User: My target is an HTH hxlR-type domain-containing protein from Acinetobacter: MSKNYQKLEDVIGCKWSVSVLLAVATGINRPGMLEKHIDGISTKVLSERLRKLTVYGLLDKHSFAEIPPRTEYTLTLLGKKLISIIQQIHELDANSTDIH

My starting antibody Fv is: VH: QVQLVQSGGEVKKPGASVKVSCKASGYTFTNYGISWVRQAPGQGLEWMGWIDTKKGKTNYEQKFQGRVTMTTDTSTGTAYMELRSLTSDDTAVYYCARQNTRYIYDFLFVRLDVWGQGTTVTVSS VL: DIQLTQSPDSLAVSLGERATINCKSSQSFASSKSTAQNFAWYQQKPGQPPKLLIYWVIIQYSGVPDRFSGSGSGTDFTLTISSLQAEDVAVYYCQQSSKDPQTFGGGTKVDIK

The two are predicted to dock like this:
Amino acid sequence: MSKNYQKLEDVIGCKWSVSVLLAVATGINRPGMLEKHIDGISTKVLSERLRKLTVYGLLDKHSFAEIPPRTEYTLTLLGKKLISIIQQIHELDANSTDIH
Amino acid sequence: QVQLVQSGGEVKKPGASVKVSCKASGYTFTNYGISWVRQAPGQGLEWMGWIDTKKGKTNYEQKFQGRVTMTTDTSTGTAYMELRSLTSDDTAVYYCARQNTRYIYDFLFVRLDVWGQGTTVTVSS
Amino acid sequence: DIQLTQSPDSLAVSLGERATINCKSSQSFASSKSTAQNFAWYQQKPGQPPKLLIYWVIIQYSGVPDRFSGSGSGTDFTLTISSLQAEDVAVYYCQQSSKDPQTFGGGTKVDIK
């Protein structure tokens, strides 16, 4: 199994990694905002996931020299493609009936 | 290959009804919803409603409430849209579209990912 | 109901240049517990049905060329075609499906200059 596949497997199999990717995809891109909106995630787990997702090339980290300093994350092309693949995995399940 | 094939175009008089069919193939019919969208000549897209193909539950846009009926036949993988009390304002191309609705954890995804070829309905006196 | 306002109504772009289409929503899709922004872009050529390009603001649908990208948040959303090709001449529609009734923008016609 290639090293790159092991990274993707680590992400797909991790609720917190997927939840961070999806939250960033919706425009929630600062650590404090992410912690507030991802139910049950700790600061430590969030920081670890953000670091790993950045190292894996699924997120870009943007640091802004402001007072106070601001950090934002955006999805890379690979990150967007991975979300599309995750969607296809979930298409094997039944359509949701609980919307709206 | 995933495909939605609609019934042929129709010419109707005011006050009549039209029933458009939408035959799905290449996927499990009950795993996706069906939205109906129309487009008047030279105009944009107008959502009419959707049907949950597994449970048969419908949600209609208020403008059409009372004169539209959306149904399915799960044994044939076919969706139907019937529009009653037609007026010239109902002249349009009517599309069915596969509605992909999924939760991933707490995140809801909804999109119209596959469209039928369209059915032209012309209402004239 | 959520109204979507597209701008411009039409634009002409030289082959290989960037095209930018804007869509403004009458209200934000965000809620206190949901971050879902079910916002999509469709391409429609004359005599054809719409084709899904982008969903959830930024996610490319399968088979869509990488030159198509989406961005935005809150009430302001953008479709960008980074290098316009001849086959990209079409009408483009934004759409929201976060709240029923689902609604579409009025469309933006893209032509080659």
């Amino acid at each position: 199994m290639s090293k790159n596949y092991q990274k993707l497997e680590d992400v797909i199999g991790c609720k917190w990694s997927v939840s961070v990717l999806l939250a960033v995809a919706t425009g929630i891109n600062r650590p404090g905002m992410l912690e507030k909106h991802i139910d049950g995630i700790s600061t430590k787990v969030l920081s670890e996931r953000l670091r790993k997702l950045t190292v894996y090339g699924l997120l870009d980290k943007h640091s802004f020299a402001e007072i106070p300093p601001r950090t934002e994350y955006t999805l890379t092309l690979l990150g967007k493609k991975l979300i599309s693949i995750i969607q296809q995995i979930h298409e094997l399940d039944a359509n949701s009936t609980d919307i709206h | 290959q995933v495909q939605l094939v609609q019934s042929g175009g129709e010419v109707k008089k005011p006050g009549a009804s039209v029933k458009v069919s939408c035959k799905a193939s290449g996927y499990t019919f009950t795993n996706y919803g069906i939205s109906w969208v129309r487009q008047a000549p030279g105009q944009g897209l107008e959502w009419m409603g959707w049907i949950d193909t597994k449970k048969g539950k419908t949600n209609y846009e208020q403008k059409f409430q009372g004169r539209v009926t959306m149904t399915t036949d799960t044994s044939t993988g076919t969706a139907y849209m019937e529009l009653r009390s037609l007026t010239s304002d109902d002249t349009a191309v009517y599309y069915c579209a596969r509605q992909n609705t999924r939760y991933i954890y707490d995140f809801l995804f909804v999109r119209l990912d596959v469209w039928g070829q369209g059915t032209t309905v012309t209402v004239s006196s | 109901d959520i109204q979507l306002t597209q701008s411009p109504d039409s634009l002409a772009v030289s082959l290989g240049e960037r095209a930018t289409i804007n869509c403004k929503s009458s209200q934000s899709f965000a809620s206190s517990k949901s971050t879902a922004q079910n916002f999509a872009w469709y391409q429609q050529k004359p005599g054809q049905p719409p084709k899904l390009l982008i969903y959830w603001v930024i996610i490319q649908y399968s088979g869509v060329p990488d030159r198509f990208s989406g961005s935005g948040s809150g009430t302001d959303f953008t479709l960008t075609i980074s290098s316009l090709q001849a086959e990209d001449v079409a009408v483009y529609y934004c759409q929201q499906s976060s709240k029923d009734p689902q609604t579409f923008g009025g469309g933006t016609k893209v032509d080659i200059k």

How does it sit?

Model: The structures and binding changes I describe are computed predictions, not observations. HC and LC mark the antibody's heavy and light chains, each numbered sequentially; unprefixed residues are the target's.

In CDR-H3, HC I104, HC F107 and HC F109 gather around L22 on a target helix, while HC R111 forms a salt bridge with E91. In CDR-L2, LC W56 lies against L22, A25 and T26.

User: Round 1 combines HC Y103P, LC S32F and LC I59V. HC Y103 grazes H90, S96 and D98, LC S32 grazes H37, and LC I59 contacts K80, I83 and S84. Would switching to this variant improve binding?

Model: No, it's a predicted setback. The phenylalanine reaches I28 and M33, but the valine loses K80, the antibody shifts, and HC N100 stops hydrogen-bonding to E91. No single edit can be blamed.

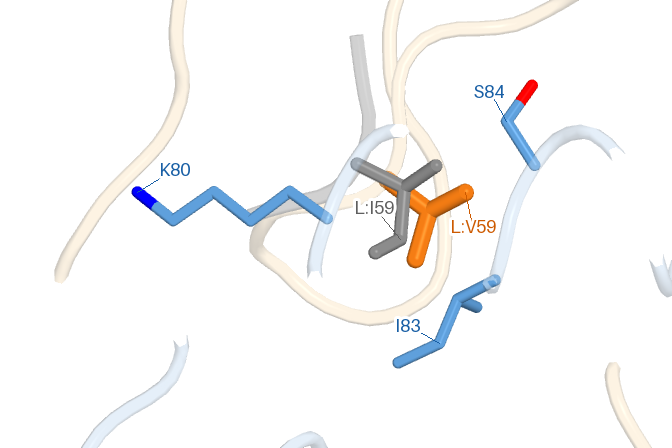
LC I59V is shown with the old side chain gray, the new one orange, and target K80, I83 and S84 blue. These views use one predicted model apiece and draw its polar contacts as dashes; the text goes by what most predictions agree on, which may be fewer bonds.

User: Round 2 pairs HC F109I with LC Q37N. The phenylalanine contacts L22 and Q87; the glutamine hydrogen-bonds to T26's backbone. What is the expected effect?

Model: It's expected to enhance binding, so both edits enter the running best. The isoleucine keeps Q87, the asparagine both bonds to and rests against T26, and LC W56 gains a hydrogen bond to L22's backbone. Smaller side chains may let the loops settle closer.

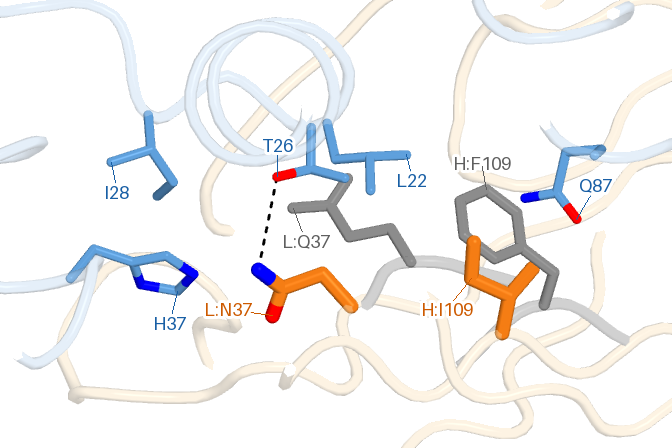
LC Q37N and HC F109I appear with target L22, T26 and Q87.

User: Round 3 is LC I58S, replacing an isoleucine against A25, L75 and K80. Before I order it, does it hurt binding?

Model: No, it's predicted to help, and it carries forward. The serine hydrogen-bonds to A25's backbone, while neighbouring LC I59 picks up packing against A25 and K80. A small hydroxyl probably suits this accessible backbone better than a branched hydrocarbon.

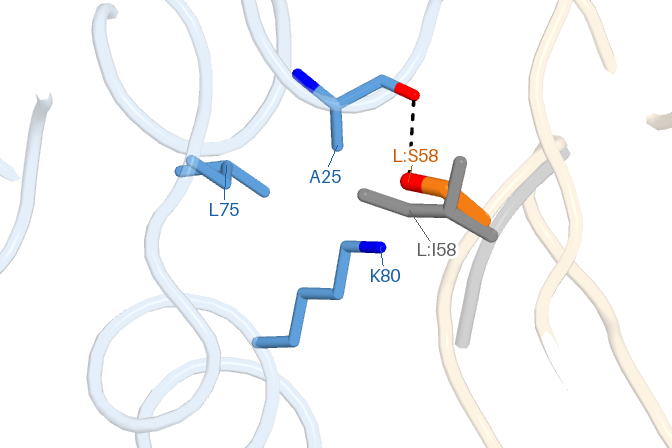
LC I58S appears with target A25, L75 and K80.

User: Round 4 brings HC T28R, HC R102L and LC A30L. Only HC R102 has steady contacts, bonding to the backbone of H90 and E91 and touching S96. Is binding lost?

Model: No, a gain is predicted, and all three join the running best. HC L102 lies across Q87, H90 and E91, LC L30 meets I28, and HC R28 only brushes D98. HC N31 also gains a hydrogen bond to N95. Added nonpolar packing is a plausible cause, though the edits aren't separated.

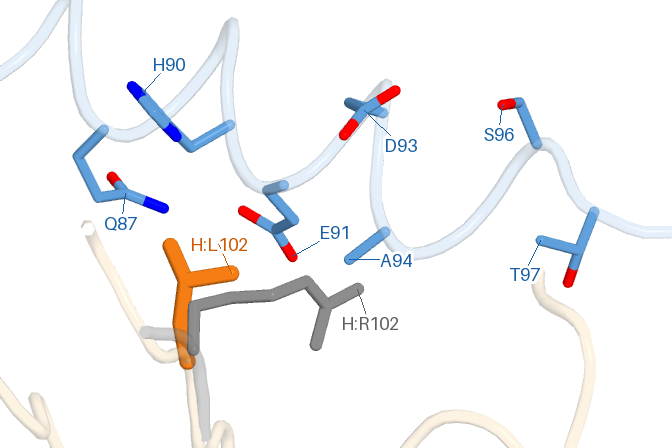
HC R102L appears with target Q87, H90, E91 and S96.

User: Round 5 is LC V57F, at a valine touching T26. Is it affinity-enhancing, affinity-reducing or affinity-neutral?

Model: Affinity-neutral, as modelled, so the valine stays. The ring still touches just T26, and LC L30 loses I28. The extra bulk apparently finds nothing more to cover.

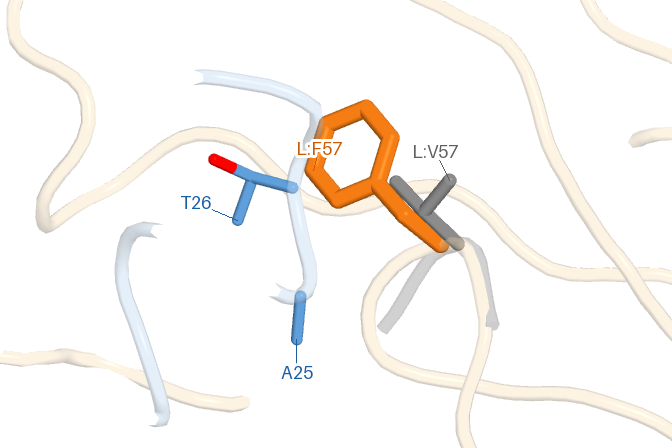
LC V57F appears with target A25 and T26.

User: Round 6 pairs HC L102Y with HC Y103D. The leucine covers Q87, H90 and E91; HC Y103 skims H90. What happens to binding?

Model: It likely goes down. HC Y102 hydrogen-bonds to Q87 and keeps H90, but neither it nor HC Y32 now packs against E91. The aspartate still skims H90. Lost packing, or negative charge near E91, could explain the predicted decline.

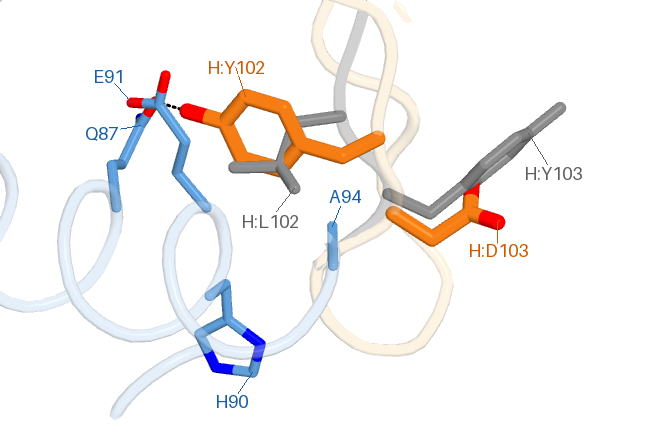
HC L102Y and HC Y103D appear with target Q87, H90 and E91.

User: Round 7 combines HC Y103P, HC F107L and LC K33H. The phenylalanine rests against S19, L22 and H37, while the tyrosine brushes H90 and the lysine H37. Would this improve on the running best?

Model: No, it's a large predicted setback. The antibody sits differently, with the leucine on A25 and T26 and neither other new residue in steady contact. Proline may distort CDR-H3, or the aromatic ring at HC 107 may be needed to seat it.

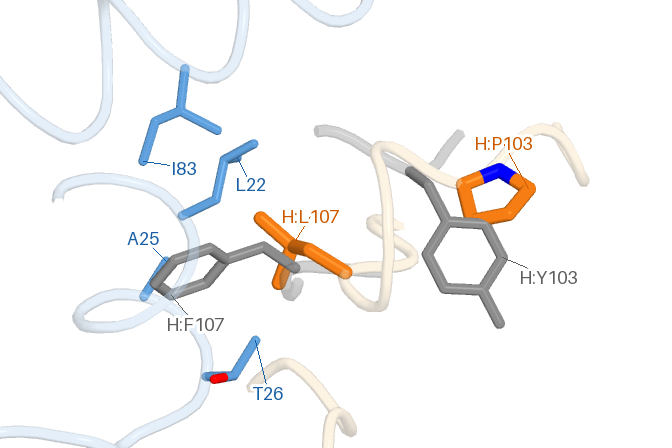
HC F107L and HC Y103P appear with target L22, A25 and T26, the old binder overlaid on the new pose.

User: Round 8 is HC I109W with LC S32T. The isoleucine now just grazes L22, and the serine contacts K36. What effect should I expect?

Model: Expect diminished binding. The tryptophan reaches L22, I83 and Q87, but HC R111 loses its packing against Q87, and the threonine leaves K36. The large ring may crowd its neighbours despite touching more of the target.

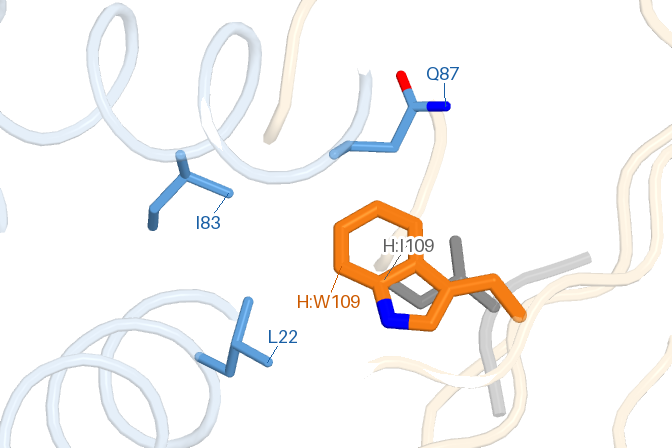
HC I109W appears with target L22, I83 and Q87.

User: Round 9 brings HC N100T, HC Y105R and LC Y55K. HC N100 hydrogen-bonds to E91 and LC Y55 to Q87, while HC Y105 covers K15, V18 and H90. Does this hurt binding?

Model: Yes, predicted binding suffers. The lysine keeps the bond to Q87, but the threonine hardly reaches E91 and the arginine gives up H90. The missing hydrogen bond and a positive charge beside K15 are both plausible costs.

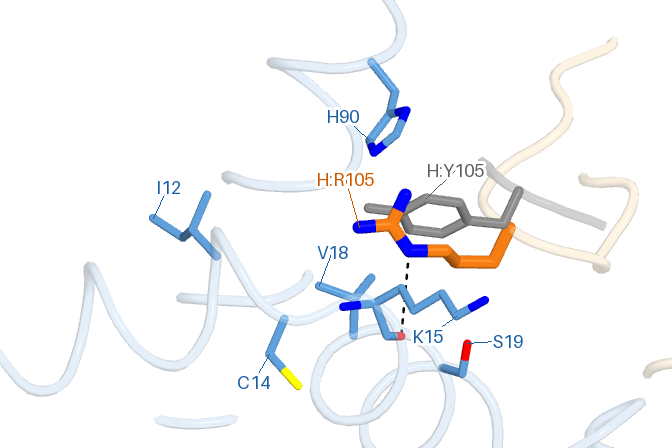
HC Y105R appears with target K15, V18 and H90.

User: Round 10 combines HC N31S, HC Y103D and HC Y105R. The asparagine bonds to N95, HC Y103 skims H90, and HC Y105 covers K15, V18 and H90. Is binding lost?

Model: Yes, computed binding declines sharply. The antibody shifts, and although the arginine bonds to S19 and K15's backbone, the serine scarcely reaches N95 and the aspartate has no steady partner. HC Y32 also loses E91. The new bonds seemingly cannot replace the hold around E91 and N95.

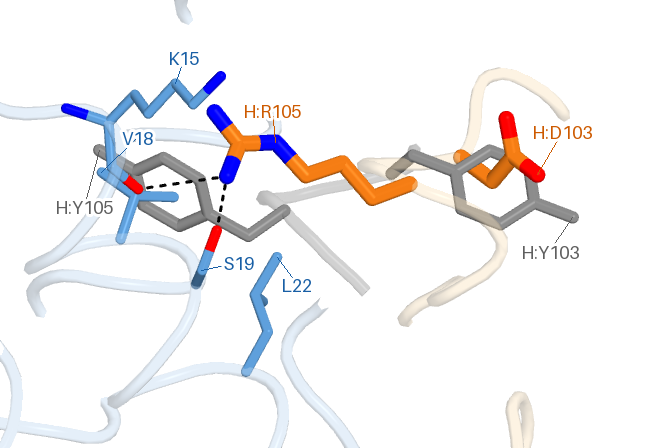
HC Y105R and HC Y103D appear with target K15, V18, S19 and L22, the old binder overlaid on the new pose.

User: Round 11 is LC I59W, at an isoleucine nestled among A25, K80, I83 and S84. How would you categorise it?

Model: Strongly affinity-reducing, by prediction. The tryptophan lies on L22, I83 and Q87 instead, and both HC Y32 and HC N100 lose their hydrogen bonds to E91. It is probably too large for this niche, disturbing even the other chain.

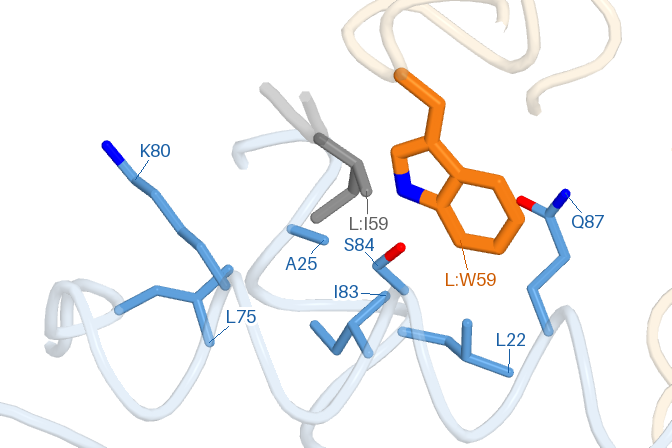
LC I59W appears with target L22, A25, K80, I83, S84 and Q87.

User: Round 12 brings HC Y32R, HC L102F and LC S58P. The tyrosine bonds to E91 and N95, the leucine covers Q87, H90 and E91, and the serine bonds to A25's backbone. What happens to binding?

Model: It's predicted to fall steeply. The arginine forms a salt bridge with E91 and the phenylalanine keeps the leucine's partners, but hydrogen bonding to N95 thins. The proline touches K80 and cannot donate a bond to A25. Those losses may outweigh the new charge pair.

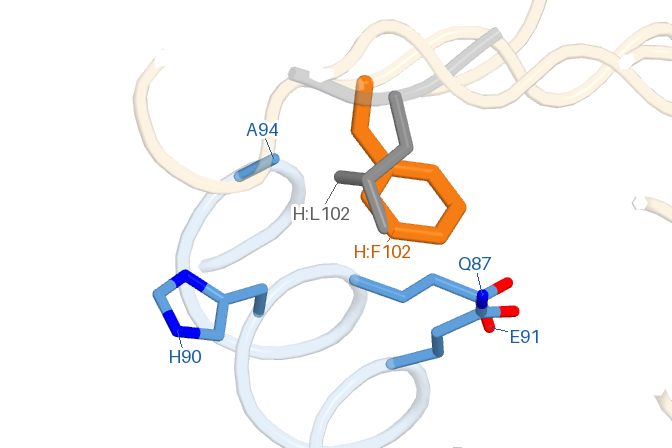
HC L102F appears with target Q87, H90, E91 and A94.

User: Round 13 combines HC R98Y, LC T35M and LC N37D. The arginine brushes E91, the threonine has no steady partner, and the asparagine rests on T26. Would this beat the running best?

Model: No, it's a modelled setback. The aspartate keeps T26, while the other two make no lasting contact. HC D106 gains a salt bridge with K15, but HC Y32 loses its bond to N95. Removing positive charge near E91 might contribute.

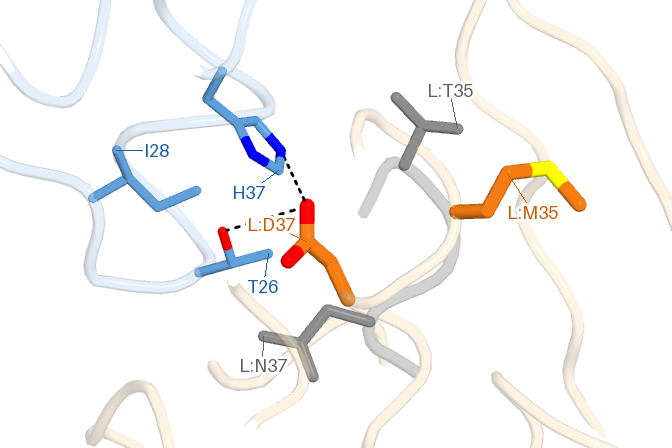
LC N37D and LC T35M appear with target T26, I28 and H37.

User: Round 14 brings HC R28H, HC R111N and LC S31L. HC R28 grazes D98, HC R111 contacts Q87 and pairs with E91, and LC S31 makes a backbone hydrogen bond with H37. What is the expected effect?

Model: Essentially none is expected, so the running best stands. None of the new residues holds a steady contact, and the salt bridge to E91 disappears. The contacts don't explain why this is tolerated.

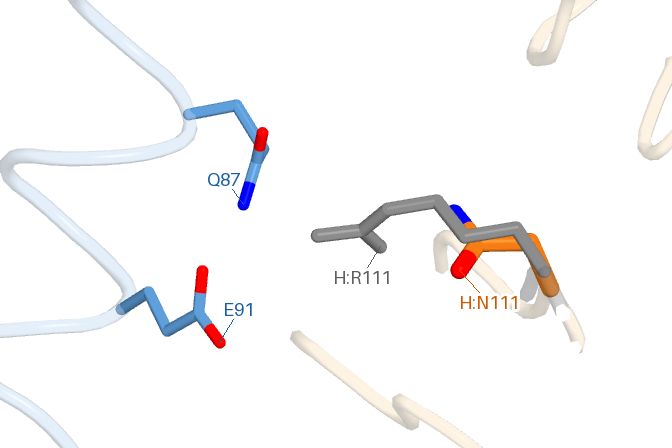
HC R111N appears with target Q87 and E91.

User: Round 15 is HC Y103F, at the tyrosine skimming H90. Does it hurt binding?

Model: No, it's predicted to be essentially neutral, and the tyrosine stays. Phenylalanine skims H90 too, suggesting the hydroxyl contributes little.

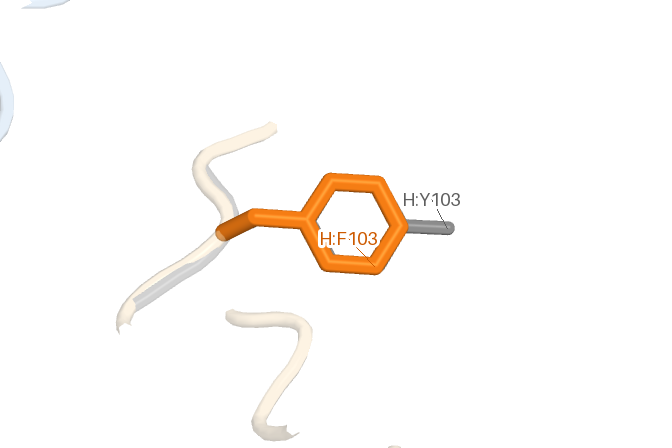
HC Y103F appears with no target residue near enough to draw.

User: Which design is best overall?

Model: The round 4 design, predicted to bind far better than the start, with a confidently modelled interface. It carries HC T28R, HC R102L, HC F109I, LC A30L, LC Q37N and LC I58S: VH: QVQLVQSGGEVKKPGASVKVSCKASGYRFTNYGISWVRQAPGQGLEWMGWIDTKKGKTNYEQKFQGRVTMTTDTSTGTAYMELRSLTSDDTAVYYCARQNTLYIYDFLIVRLDVWGQGTTVTVSS VL: DIQLTQSPDSLAVSLGERATINCKSSQSFLSSKSTANNFAWYQQKPGQPPKLLIYWVSIQYSGVPDRFSGSGSGTDFTLTISSLQAEDVAVYYCQQSSKDPQTFGGGTKVDIK

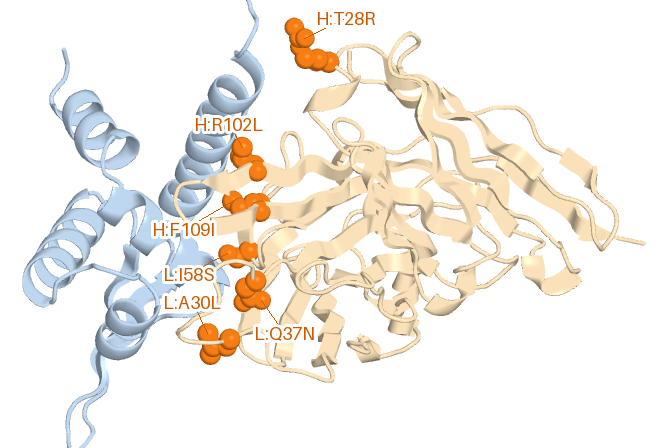
The whole final complex shows the target pale blue, the binder pale orange, and side chains that differ from the start as orange spheres.

User: What does this target want from a binder?

Model: The predictions favor nonpolar cover around V18, L22 and H90, supplied by HC I104 and the aromatic HC Y105, HC F107 and LC W56. They favor medium aliphatic side chains at HC 102, HC 109 and LC 59, and a small hydrogen-bond donor at LC 58 facing A25's backbone, the only gain traced to a single edit. Polar HC N31, HC Y32 and HC N100 hold E91 and N95, whereas the HC R111 salt bridge appears dispensable.

They disfavor tryptophan at LC 59. Less certainly, since these come bundled with other edits, they disfavor tryptophan at HC 109, aromatics at HC 102, proline or aspartate at HC 103, arginine at HC 105, leucine at HC 107 and proline at LC 58.